Substitutions in an antibody Fv against an actinomycete Nuclear transport factor 2 family protein

The target is a Nuclear transport factor 2 family protein from Actinomycetes, and the binder is an antibody Fv with a heavy chain (HC) and a light chain (LC).

Target sequence: MSIAPATDLEKLADRYVEAYNTGDYDSLQELLDENVRMRHFPRGVDNSGSRPAIQMMRDFTAILPDKGFSKRSLIKQVSPDSVVIRHVWGGTPLADVPGFGEKGKLIALELATFMTFAEGRLVDYQDFG

Starting antibody: VH: EVQLVESGGGLVKPGGSLKLSCTASGFTVSDYIMSWVRQTPEKRLEWVAFIIPLGGITYYPDTVKGRFTISRDNAENTLYLQMSSLKSEDTAIYYCARGEDLYAEYWGLGTTLTVSS VL: DIQMTQSPSSLSASLGGRVTITCKASQDIRRKVAWYQHKPGKGPRLLIHYASRLQPGIPSRFSGSGSGRDYSFSISNLEPEDVATYYCLQYKVGTSFGAGTKLELK

Predicted structure:
């Protein structure tokens, strides 16, 4: 299975991951539809709108400065508008995050990420794992 | 209009305690990364505490860890800095600051703490 | 902790001139640097975030650049209102400020 993006849509999904990993929130704002819906099963996170979603990302970066996606095992366009990525989300918290992680202990979540695009912008984002 | 107004500064002896307040208007304090930053007499700027919207998690540099506590009161829309075991090197102008990230966009005018025997 | 070494400590320059201030981080900070202007009796004013991105309402004569550990901040076409102390801030891991650069006009 491919870990390098081949289609234009896969390249757009890869740009999201790159902007997320570098903490380039201005680029993320441009990639996200204003009304994007971002859900993180089984953690119960459900954000509507790009501003609340990006604010949550900034909050996580403040606490987990090494956070990011890694260990990609798959990137594949699965429909005309959707891409799936298999990868790991992780980071090491600077402080205890109740119900989520402990200070100094690496968090690693194995995820399947489904991304749906419209007009070059992310409109739906779902994490499973 | 965003406003941040610090208060509670004053003269304290070494070993003493003091609580600073920052009253916010034009926004909700729990929606933003809030922080206290101080300017020393040598004109150095030092971040001394921040509190994150996510879970109200706090972070401190080693220089004040265990002595300073940042907190907020959402009903009063007010940020606090409780300081204890004060030292002469804590003498500074203390600013309340608001940001979407750890760099702050809005700052108050500051309140002065002097720690002197 | 990440240390920011800011140079020079002071500058004197003419109206309409150009100045450059540098900050070197003790480790790679991935462009997580901001630049502030500070005037006596006021709170610091954010000018630039993410190394090079101007805040809304900040004139384009202010600019920033750099990557890795090495960052620069410049003011072109100096005006009287630019008299201030300027600070870099890293925000990669916690925050830490450079020591500041006092700018005066001749």
């Amino acid at each position: 299975m491919s870990i390098a993006p081949a289609t234009d849509l896969e390249k757009l999904a890869d740009r999201y991951v790159e902007a997320y990993n570098t903490g380039d929130y201005d680029s993320l704002q441009e990639l996200l539809d204003e009304n994007v819906r971002m859900r993180h099963f089984p953690r119960g996170v459900d954000n509507s709108g790009s501003r609340p979603a990006i604010q949550m990302m900034r909050d996580f970066t403040a606490i987990l400065p090494d956070k990011g996606f890694s260990k990609r095992s798959l990137i594949k366009q699965v429909s005309p508008d959707s891409v799936v990525i298999r990868h790991v989300w992780g980071g090491t918290p600077l402080a205890d995050v109740p119900g989520f992680g402990e200070k100094g202990k690496l968090i690693a979540l194995e995820l399947a990420t489904f991304m749906t695009f419209a007009e070059g912008r992310l409109v739906d984002y779902q994490d499973f794992g | 209009e965003v406003q941040l107004v610090e208060s509670g500064g004053g003269l304290v002896k070494p070993g003493g305690s003091l609580k600073l307040s920052c009253t916010a208007s034009g926004f909700t304090v729990s929606d933003y990364i809030m922080s206290w930053v101080r300017q020393t007499p040598e004109k150095r700027l030092e971040w001394v505490a921040f509190i994150i919207p996510l879970g109200g998690i706090t972070y401190y540099p080693d220089t004040v860890k265990g002595r300073f506590t940042i907190s907020r009161d959402n009903a009063e829309n007010t940020l606090y800095l409780q300081m204890s075991s004060l030292k002469s090197e804590d003498t500074a102008i203390y600013y309340c600051a608001r940001g979407e990230d750890l760099y702050a966009e809005y700052w108050g005018l500051g309140t002065t703490l002097t720690v002197s025997s | 902790d990440i240390q920011m070494t800011q140079s020079p400590s002071s500058l004197s320059a003419s109206l309409g001139g150009r100045v450059t201030i540098t900050c070197k981080a003790s480790q790679d900070i991935r462009r997580k640097v901001a630049w502030y202007q500070h005037k006596p009796g006021k709170g610091p004013r954010l000018l630039i975030h993410y190394a090079s991105r101007l805040q809304p309402g900040i004139p384009s004569r202010f600019s920033g650049s750099g990557s890795g550990r090495d960052y620069s901040f410049s003011i072109s076409n100096l005006e009287p209102e630019d008299v201030a102390t300027y600070y870099c801030l890293q925000y990669k891991v916690g925050t830490s400020f450079g020591a500041g650069t006092k700018l005066e006009l001749k």

Every structure and every outcome described here was computed; none was measured in an assay. Residues are numbered sequentially along each chain as shown.

The first variant carried two substitutions, HC isoleucine 33 to threonine and LC lysine 92 to histidine. In the starting antibody, Ile33 in CDR-H1 lightly touched target Asp59 and Ala62, and Lys92 in CDR-L3 lightly touched target Pro65. The variant was predicted to bind the target worse, so the starting antibody remained the parent sequence. Thr33 made only slight contact with target Gln55 and Asp59, and His92 still just reached Pro65. Threonine's smaller, more polar side chain probably suited Ala62 less well, though the pair cannot be separated.

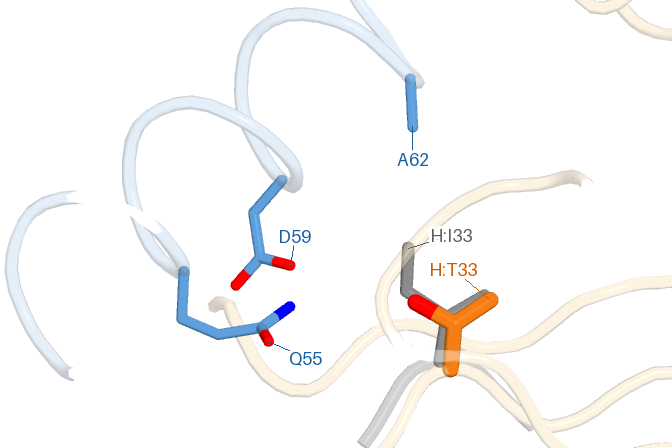
HC isoleucine 33 to threonine near target Gln55, Asp59 and Ala62, with the old side chain in gray, the new one in orange and the target's residues in blue. The close-ups each come from a single predicted structure, whose polar contacts are dashed; the discussion ignores those that don't recur across predictions.

The next variant combined HC isoleucine 33 to lysine with LC tyrosine 50 to histidine. Tyr50, in CDR-L2, lay against target Asp24. Where these two changes were made, the binder's predicted affinity slipped a long way, and neither was kept. Lys33 held no lasting contact with the target, and His50 only brushed Thr22. A likely factor is that a charged lysine fits poorly where isoleucine had sat near Ala62.

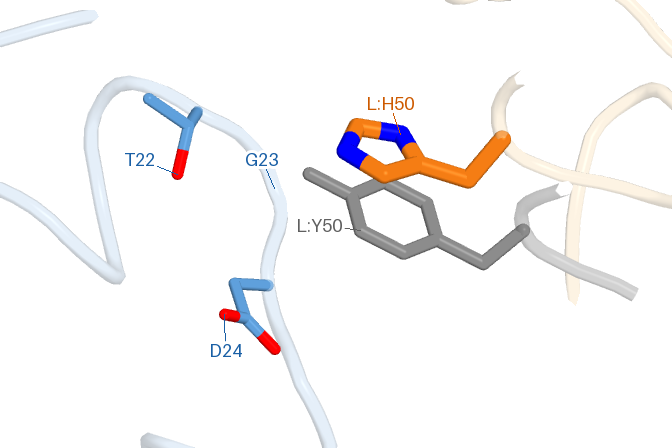
LC tyrosine 50 to histidine, with target Thr22, Gly23 and Asp24.

Two more substitutions were then made in the parent sequence: HC tyrosine 59 to arginine and LC arginine 53 to tryptophan. Tyr59, in CDR-H2, packed on target Leu94. Arg53, in CDR-L2, formed salt bridges with target Asp24 and Asp26. With both applied, binding was expected to go down sharply, and the parent stood. The model could not place either new side chain reliably, so there are no new contacts to read. Tryptophan is uncharged, however, and could not have replaced the salt bridges.

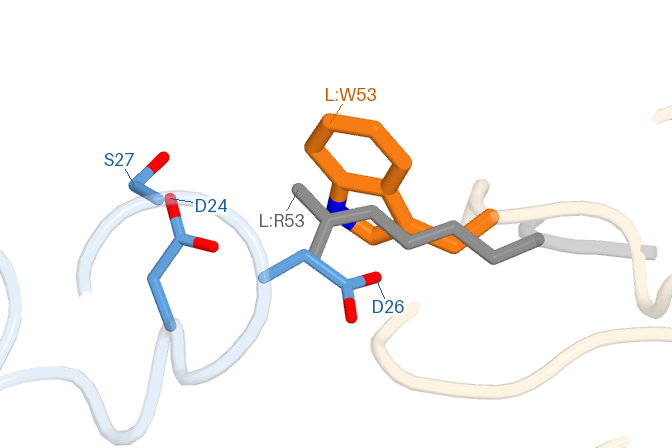
LC arginine 53 to tryptophan, with target Asp24, Asp26 and Ser27.

Another variant paired HC leucine 102 to threonine with LC tyrosine 50 to isoleucine. Leu102, in CDR-H3, packed on target Ala62, while Tyr50 lay against Asp24 as before. In the predictions this variant behaved as a badly compromised binder, and it was set aside. Again the new interface was not modelled with confidence. Threonine is more polar than leucine and isoleucine lacks tyrosine's aromatic ring, so either loss may have contributed.

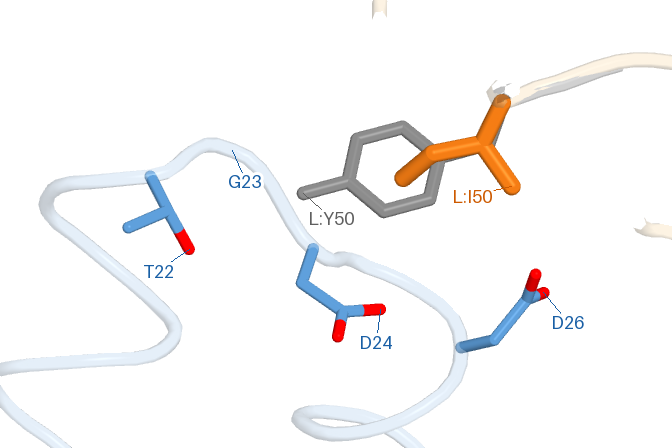
LC tyrosine 50 to isoleucine, laid onto the earlier design's pose, with target Thr22, Gly23, Asp24 and Asp26.

HC leucine 102 to methionine came together with LC arginine 53 to glutamate. The residues replaced were the leucine on Ala62 and the arginine bridging Asp24 and Asp26. This variant was predicted to bind the target far worse, leaving the parent sequence unchanged. Met102 kept the contact with Ala62, but Glu53 placed a negative charge close to Asp26. That repulsion, in place of a salt bridge, is the more likely cause, although methionine's share is unknown.

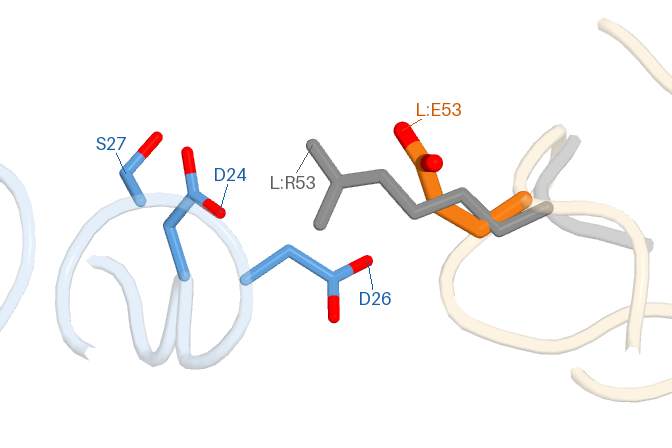
LC arginine 53 to glutamate, with target Asp24, Asp26 and Ser27.

Next came HC leucine 54 to isoleucine with LC valine 93 to tyrosine. Leu54, in CDR-H2, packed on target Asp59, Phe60 and Ile63, and its backbone hydrogen-bonded to Asp59. Val93, in CDR-L3, packed on Pro65. With this pair in place, the binder's predicted affinity slipped, and the parent was retained. Ile54 still met Asp59 and Phe60 but lost both Ile63 and the backbone hydrogen bond; Tyr93 stayed on Pro65. The losses at position 54 may explain the decline, but tyrosine 93 cannot be excluded.

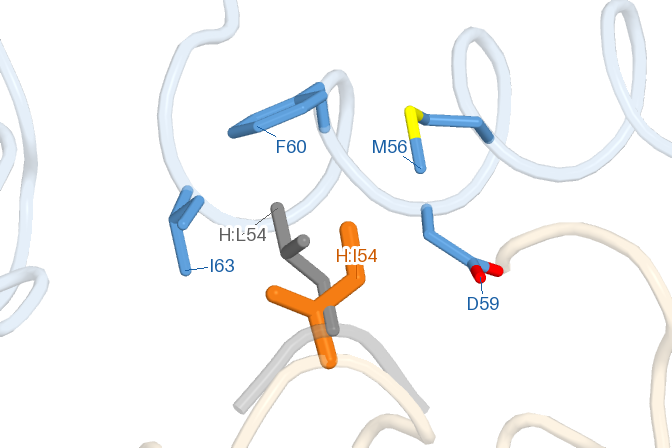
HC leucine 54 to isoleucine, with target Met56, Asp59, Phe60 and Ile63.

The following variant changed two heavy-chain residues, isoleucine 33 to phenylalanine and leucine 54 to tyrosine. Ile33 had made light contact with Asp59 and Ala62, and Leu54 had the contacts just described. With both applied, binding was predicted to go up, and the variant became the new parent sequence. Phe33 packed on target Arg58, Asp59 and Ala62. Tyr54 reached Met56, Asp59, Phe60 and Val97, kept its backbone hydrogen bond to Asp59, and used its side chain to hydrogen-bond to the backbone of Pro98. Larger aromatic side chains probably covered more of this surface, but the two contributions were not separated.

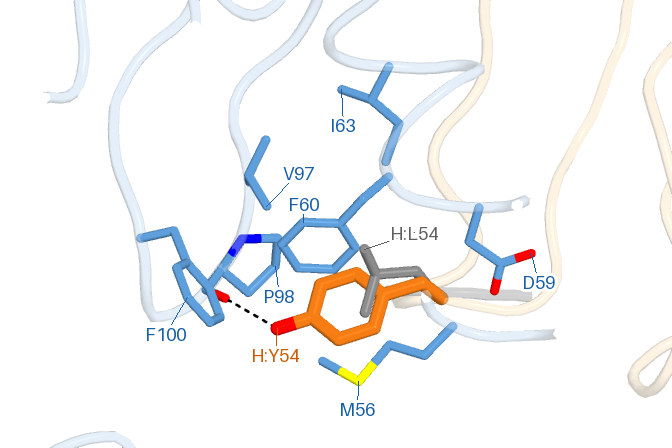
HC leucine 54 to tyrosine, with target Met56, Asp59, Phe60, Ile63, Val97, Pro98 and Phe100.

From this new parent, HC isoleucine 57 was changed to arginine and LC tyrosine 50 to phenylalanine. Ile57, in CDR-H2, packed on target Ile63 and Pro98; Tyr50 remained against Asp24. The variant behaved in the model as a severely compromised binder and was not carried forward. Arg57 still touched Ile63 and gained a hydrogen bond to the backbone of Asp96, while Phe50 kept Asp24. Tyr54 lost Met56 and its bond to Pro98, and Phe33 lost Ala62. A charged arginine among greasy neighbours is a plausible cause.

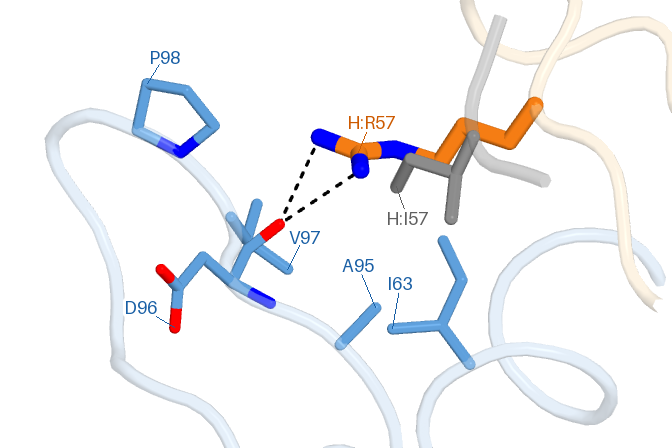
HC isoleucine 57 to arginine, with target Ile63, Ala95, Asp96, Val97 and Pro98.

LC tyrosine 50 to phenylalanine was also combined with LC glycine 94 to leucine. Tyr50 packed on Asp24, whereas Gly94, in CDR-L3, had no steady contact with the target. This variant was predicted to bind the target better, and both substitutions entered the parent sequence. Phe50 held the Asp24 contact, and the new LC Leu94 packed on the target's own Leu94. That added hydrophobic contact may have helped, though phenylalanine 50 could have contributed too.

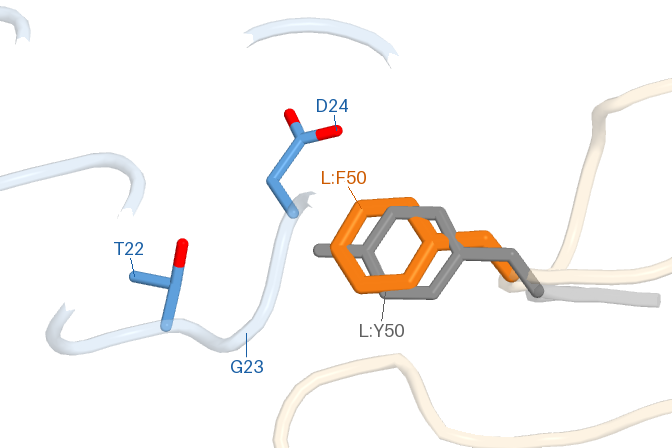
LC tyrosine 50 to phenylalanine, with target Thr22, Gly23 and Asp24.

A single substitution followed, LC phenylalanine 50 to lysine, at the residue packed on Asp24. Where it was made, predicted affinity slipped, and phenylalanine stayed. Lys50 made only faint contact with Gly23 and Asp24. Nearby, LC Lys32 lost its packing on Gly23, LC His49 its hydrogen bond to Asp26, and LC Arg53 its salt bridge with Asp24. Lysine's charge is opposite to aspartate's, yet it apparently did not make up for the lost aromatic packing.

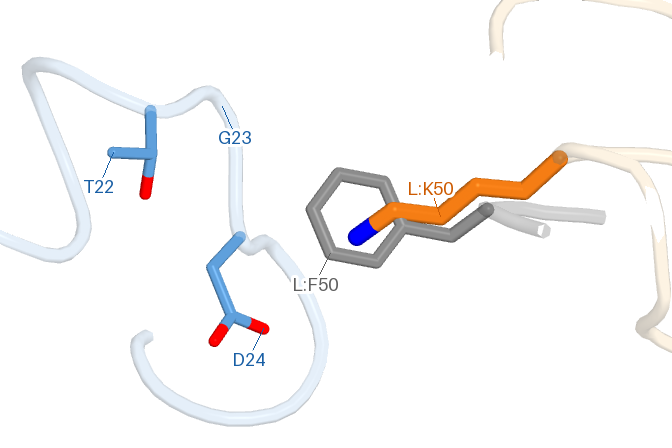
LC phenylalanine 50 to lysine, with target Thr22, Gly23 and Asp24.

HC proline 53 to glutamine was also tested alone. Pro53, in CDR-H2, packed on target Asp59. With glutamine there, binding was expected to stay about level, and the parent sequence was left as it was. Gln53 packed on Gln55 instead of Asp59, so one modest contact seems to have been exchanged for another.

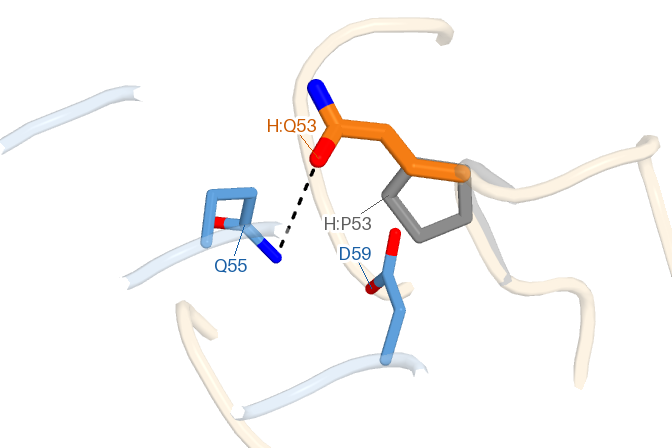
HC proline 53 to glutamine, with target Gln55 and Asp59.

Another pair joined HC leucine 102 to glycine with LC phenylalanine 50 to tyrosine. Leu102 packed on Ala62 and Phe50 on Asp24. The variant behaved, by prediction, as a compromised binder, and the parent was kept. Gly102 had no steady target contact, while Tyr50 still packed on Asp24. Glycine has no side chain to fill leucine's place, which probably accounts for at least part of the loss.

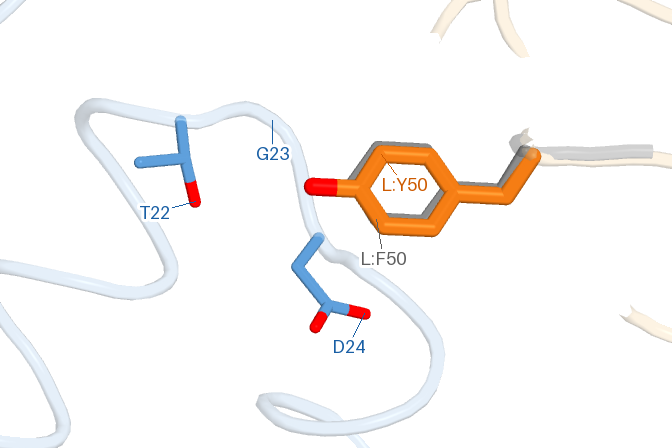
LC phenylalanine 50 to tyrosine, with target Thr22, Gly23 and Asp24.

HC leucine 102 to histidine was then paired with LC valine 93 to isoleucine. The original residues packed on Ala62 and Pro65 respectively. This variant was predicted to bind the target much worse, and neither change was adopted. Both new side chains kept those contacts, but HC Asp101 no longer packed on Arg58, nor HC Tyr59 on Ala95. Histidine is more polar than leucine, but these contacts do not clearly explain so large a drop.

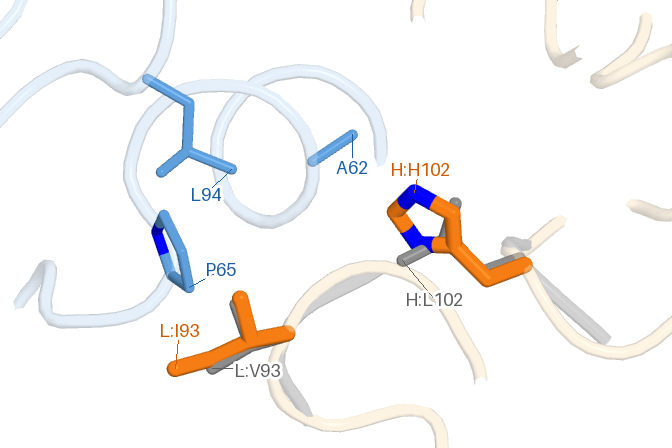
HC leucine 102 to histidine and LC valine 93 to isoleucine, with target Ala62, Pro65 and Leu94.

The next two substitutions were HC aspartate 31 to asparagine and LC arginine 53 to leucine. Asp31, in CDR-H1, lightly touched target Gln55; Arg53 bridged Asp24 and Asp26. With both in place, the binder's predicted affinity slipped, and the parent sequence stood. Asn31 touched Gln55 much as before. Leu53 still packed on Asp26, but being uncharged it could form no salt bridge, which is the likelier reason for the decline.

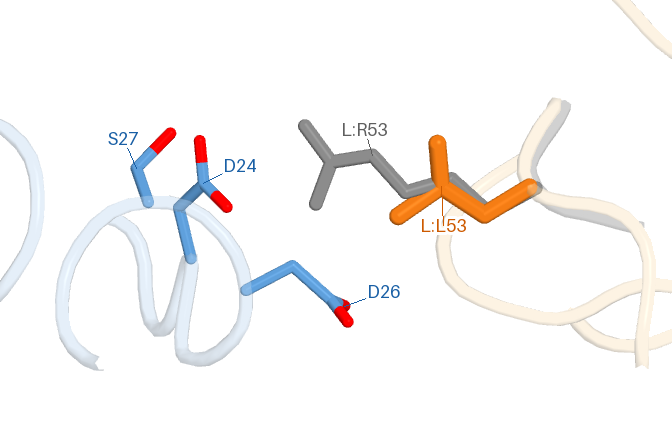
LC arginine 53 to leucine, with target Asp24, Asp26 and Ser27.

HC phenylalanine 33 to isoleucine and LC phenylalanine 50 to tyrosine restored two of the starting residues together. Phe33 packed on Arg58, Asp59 and Ala62, and Phe50 on Asp24. With both applied, binding was predicted to stay roughly flat, so the parent was not replaced. Ile33 only skimmed Gln55, Arg58 and Asp59, while Tyr50 kept Asp24. HC Tyr54 regained its side-chain hydrogen bond to the backbone of Pro98 and also packed on Phe100, which may have offset the thinner contact at position 33.

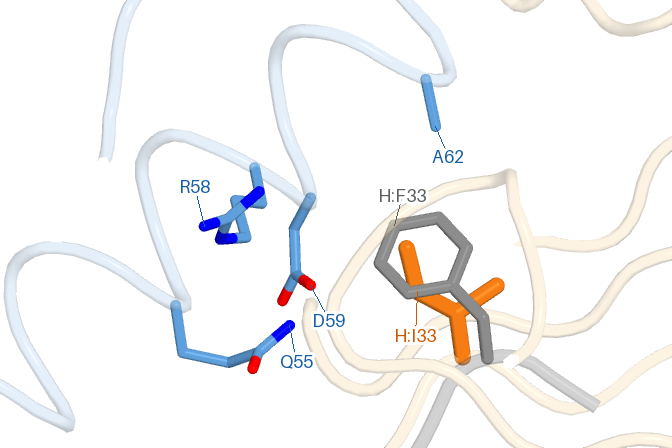
HC phenylalanine 33 to isoleucine, with target Gln55, Arg58, Asp59 and Ala62.

HC tyrosine 59 to phenylalanine was made on its own. Tyr59 packed on target Leu94 and Ala95. In the predictions the variant behaved as an improved binder, and it became the parent sequence. Phe59 packed on Ile63 and Ala95. Removing tyrosine's polar hydroxyl probably suits these hydrophobic neighbours, and here no second substitution clouds the comparison.

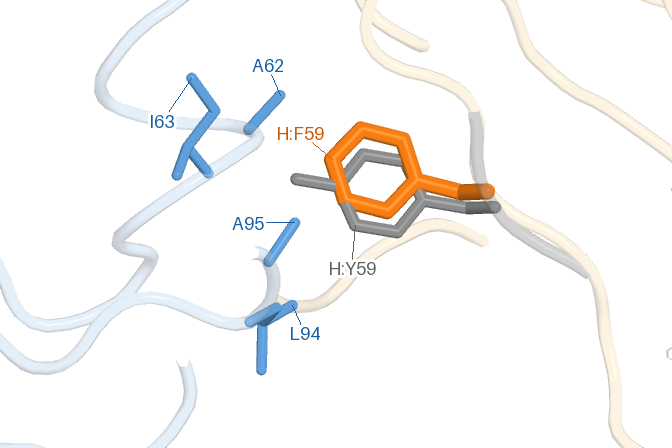
HC tyrosine 59 to phenylalanine, with target Ala62, Ile63, Leu94 and Ala95.

HC tyrosine 54 to leucine was combined with LC lysine 32 to glycine. Tyr54 packed on Met56, Asp59, Phe60 and Val97, with its backbone bonded to Asp59; Lys32, in CDR-L1, packed on Gly23. This variant was predicted to bind the target about as well, and the parent was kept. Leu54 retained Asp59, Phe60 and the backbone hydrogen bond, while Gly32 had no steady contact. The contacts given up do not explain why binding held level.

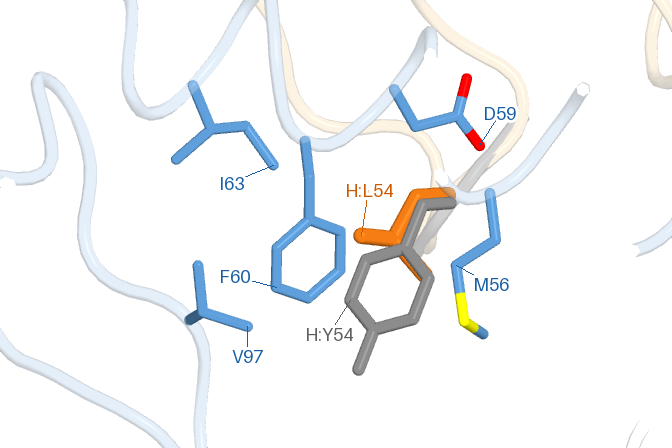
HC tyrosine 54 to leucine, with target Met56, Asp59, Phe60, Ile63 and Val97.

The best design overall therefore carries HC Phe33, Tyr54 and Phe59 and LC Phe50 and Leu94, and it was predicted to bind far better than the starting antibody.

Final antibody: VH: EVQLVESGGGLVKPGGSLKLSCTASGFTVSDYFMSWVRQTPEKRLEWVAFIIPYGGITFYPDTVKGRFTISRDNAENTLYLQMSSLKSEDTAIYYCARGEDLYAEYWGLGTTLTVSS VL: DIQMTQSPSSLSASLGGRVTITCKASQDIRRKVAWYQHKPGKGPRLLIHFASRLQPGIPSRFSGSGSGRDYSFSISNLEPEDVATYYCLQYKVLTSFGAGTKLELK

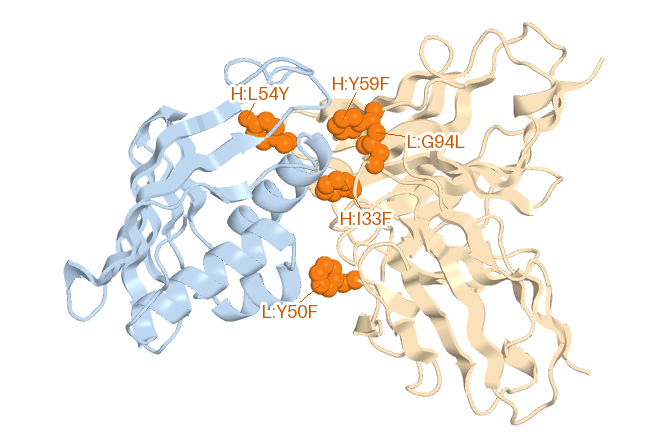
The whole final complex, with the target in pale blue, the binder in pale orange and the side chains that differ from the start as orange spheres.

On the heavy chain, the predictions favor hydrophobic side chains facing the target's Asp59 to Ile63 stretch and its Leu94 to Val97 loop. Position 59 gives the clearest lesson, since phenylalanine improved on tyrosine by itself. Leucine 102 is best left alone: threonine, methionine, glycine and histidine all accompanied losses, though always with a second change. Isoleucine 57 should probably not become arginine. Position 33 favors isoleucine or phenylalanine over threonine or lysine, and position 54 accepts leucine or tyrosine; in neither case was the aromatic residue shown to be better on its own. Position 53 tolerates proline or glutamine.

On the light chain, the predictions favor an aromatic residue at position 50, either phenylalanine or tyrosine, packed on Asp24; lysine there was worse even as a lone change. Position 53 calls for arginine, whose positive charge answers Asp24 and Asp26. Tryptophan, leucine and especially the like-charged glutamate are best avoided, with the caution that each was tested in a pair. Leucine 94 is a promising hydrophobic addition, while the preference for valine at position 93 remains unproven.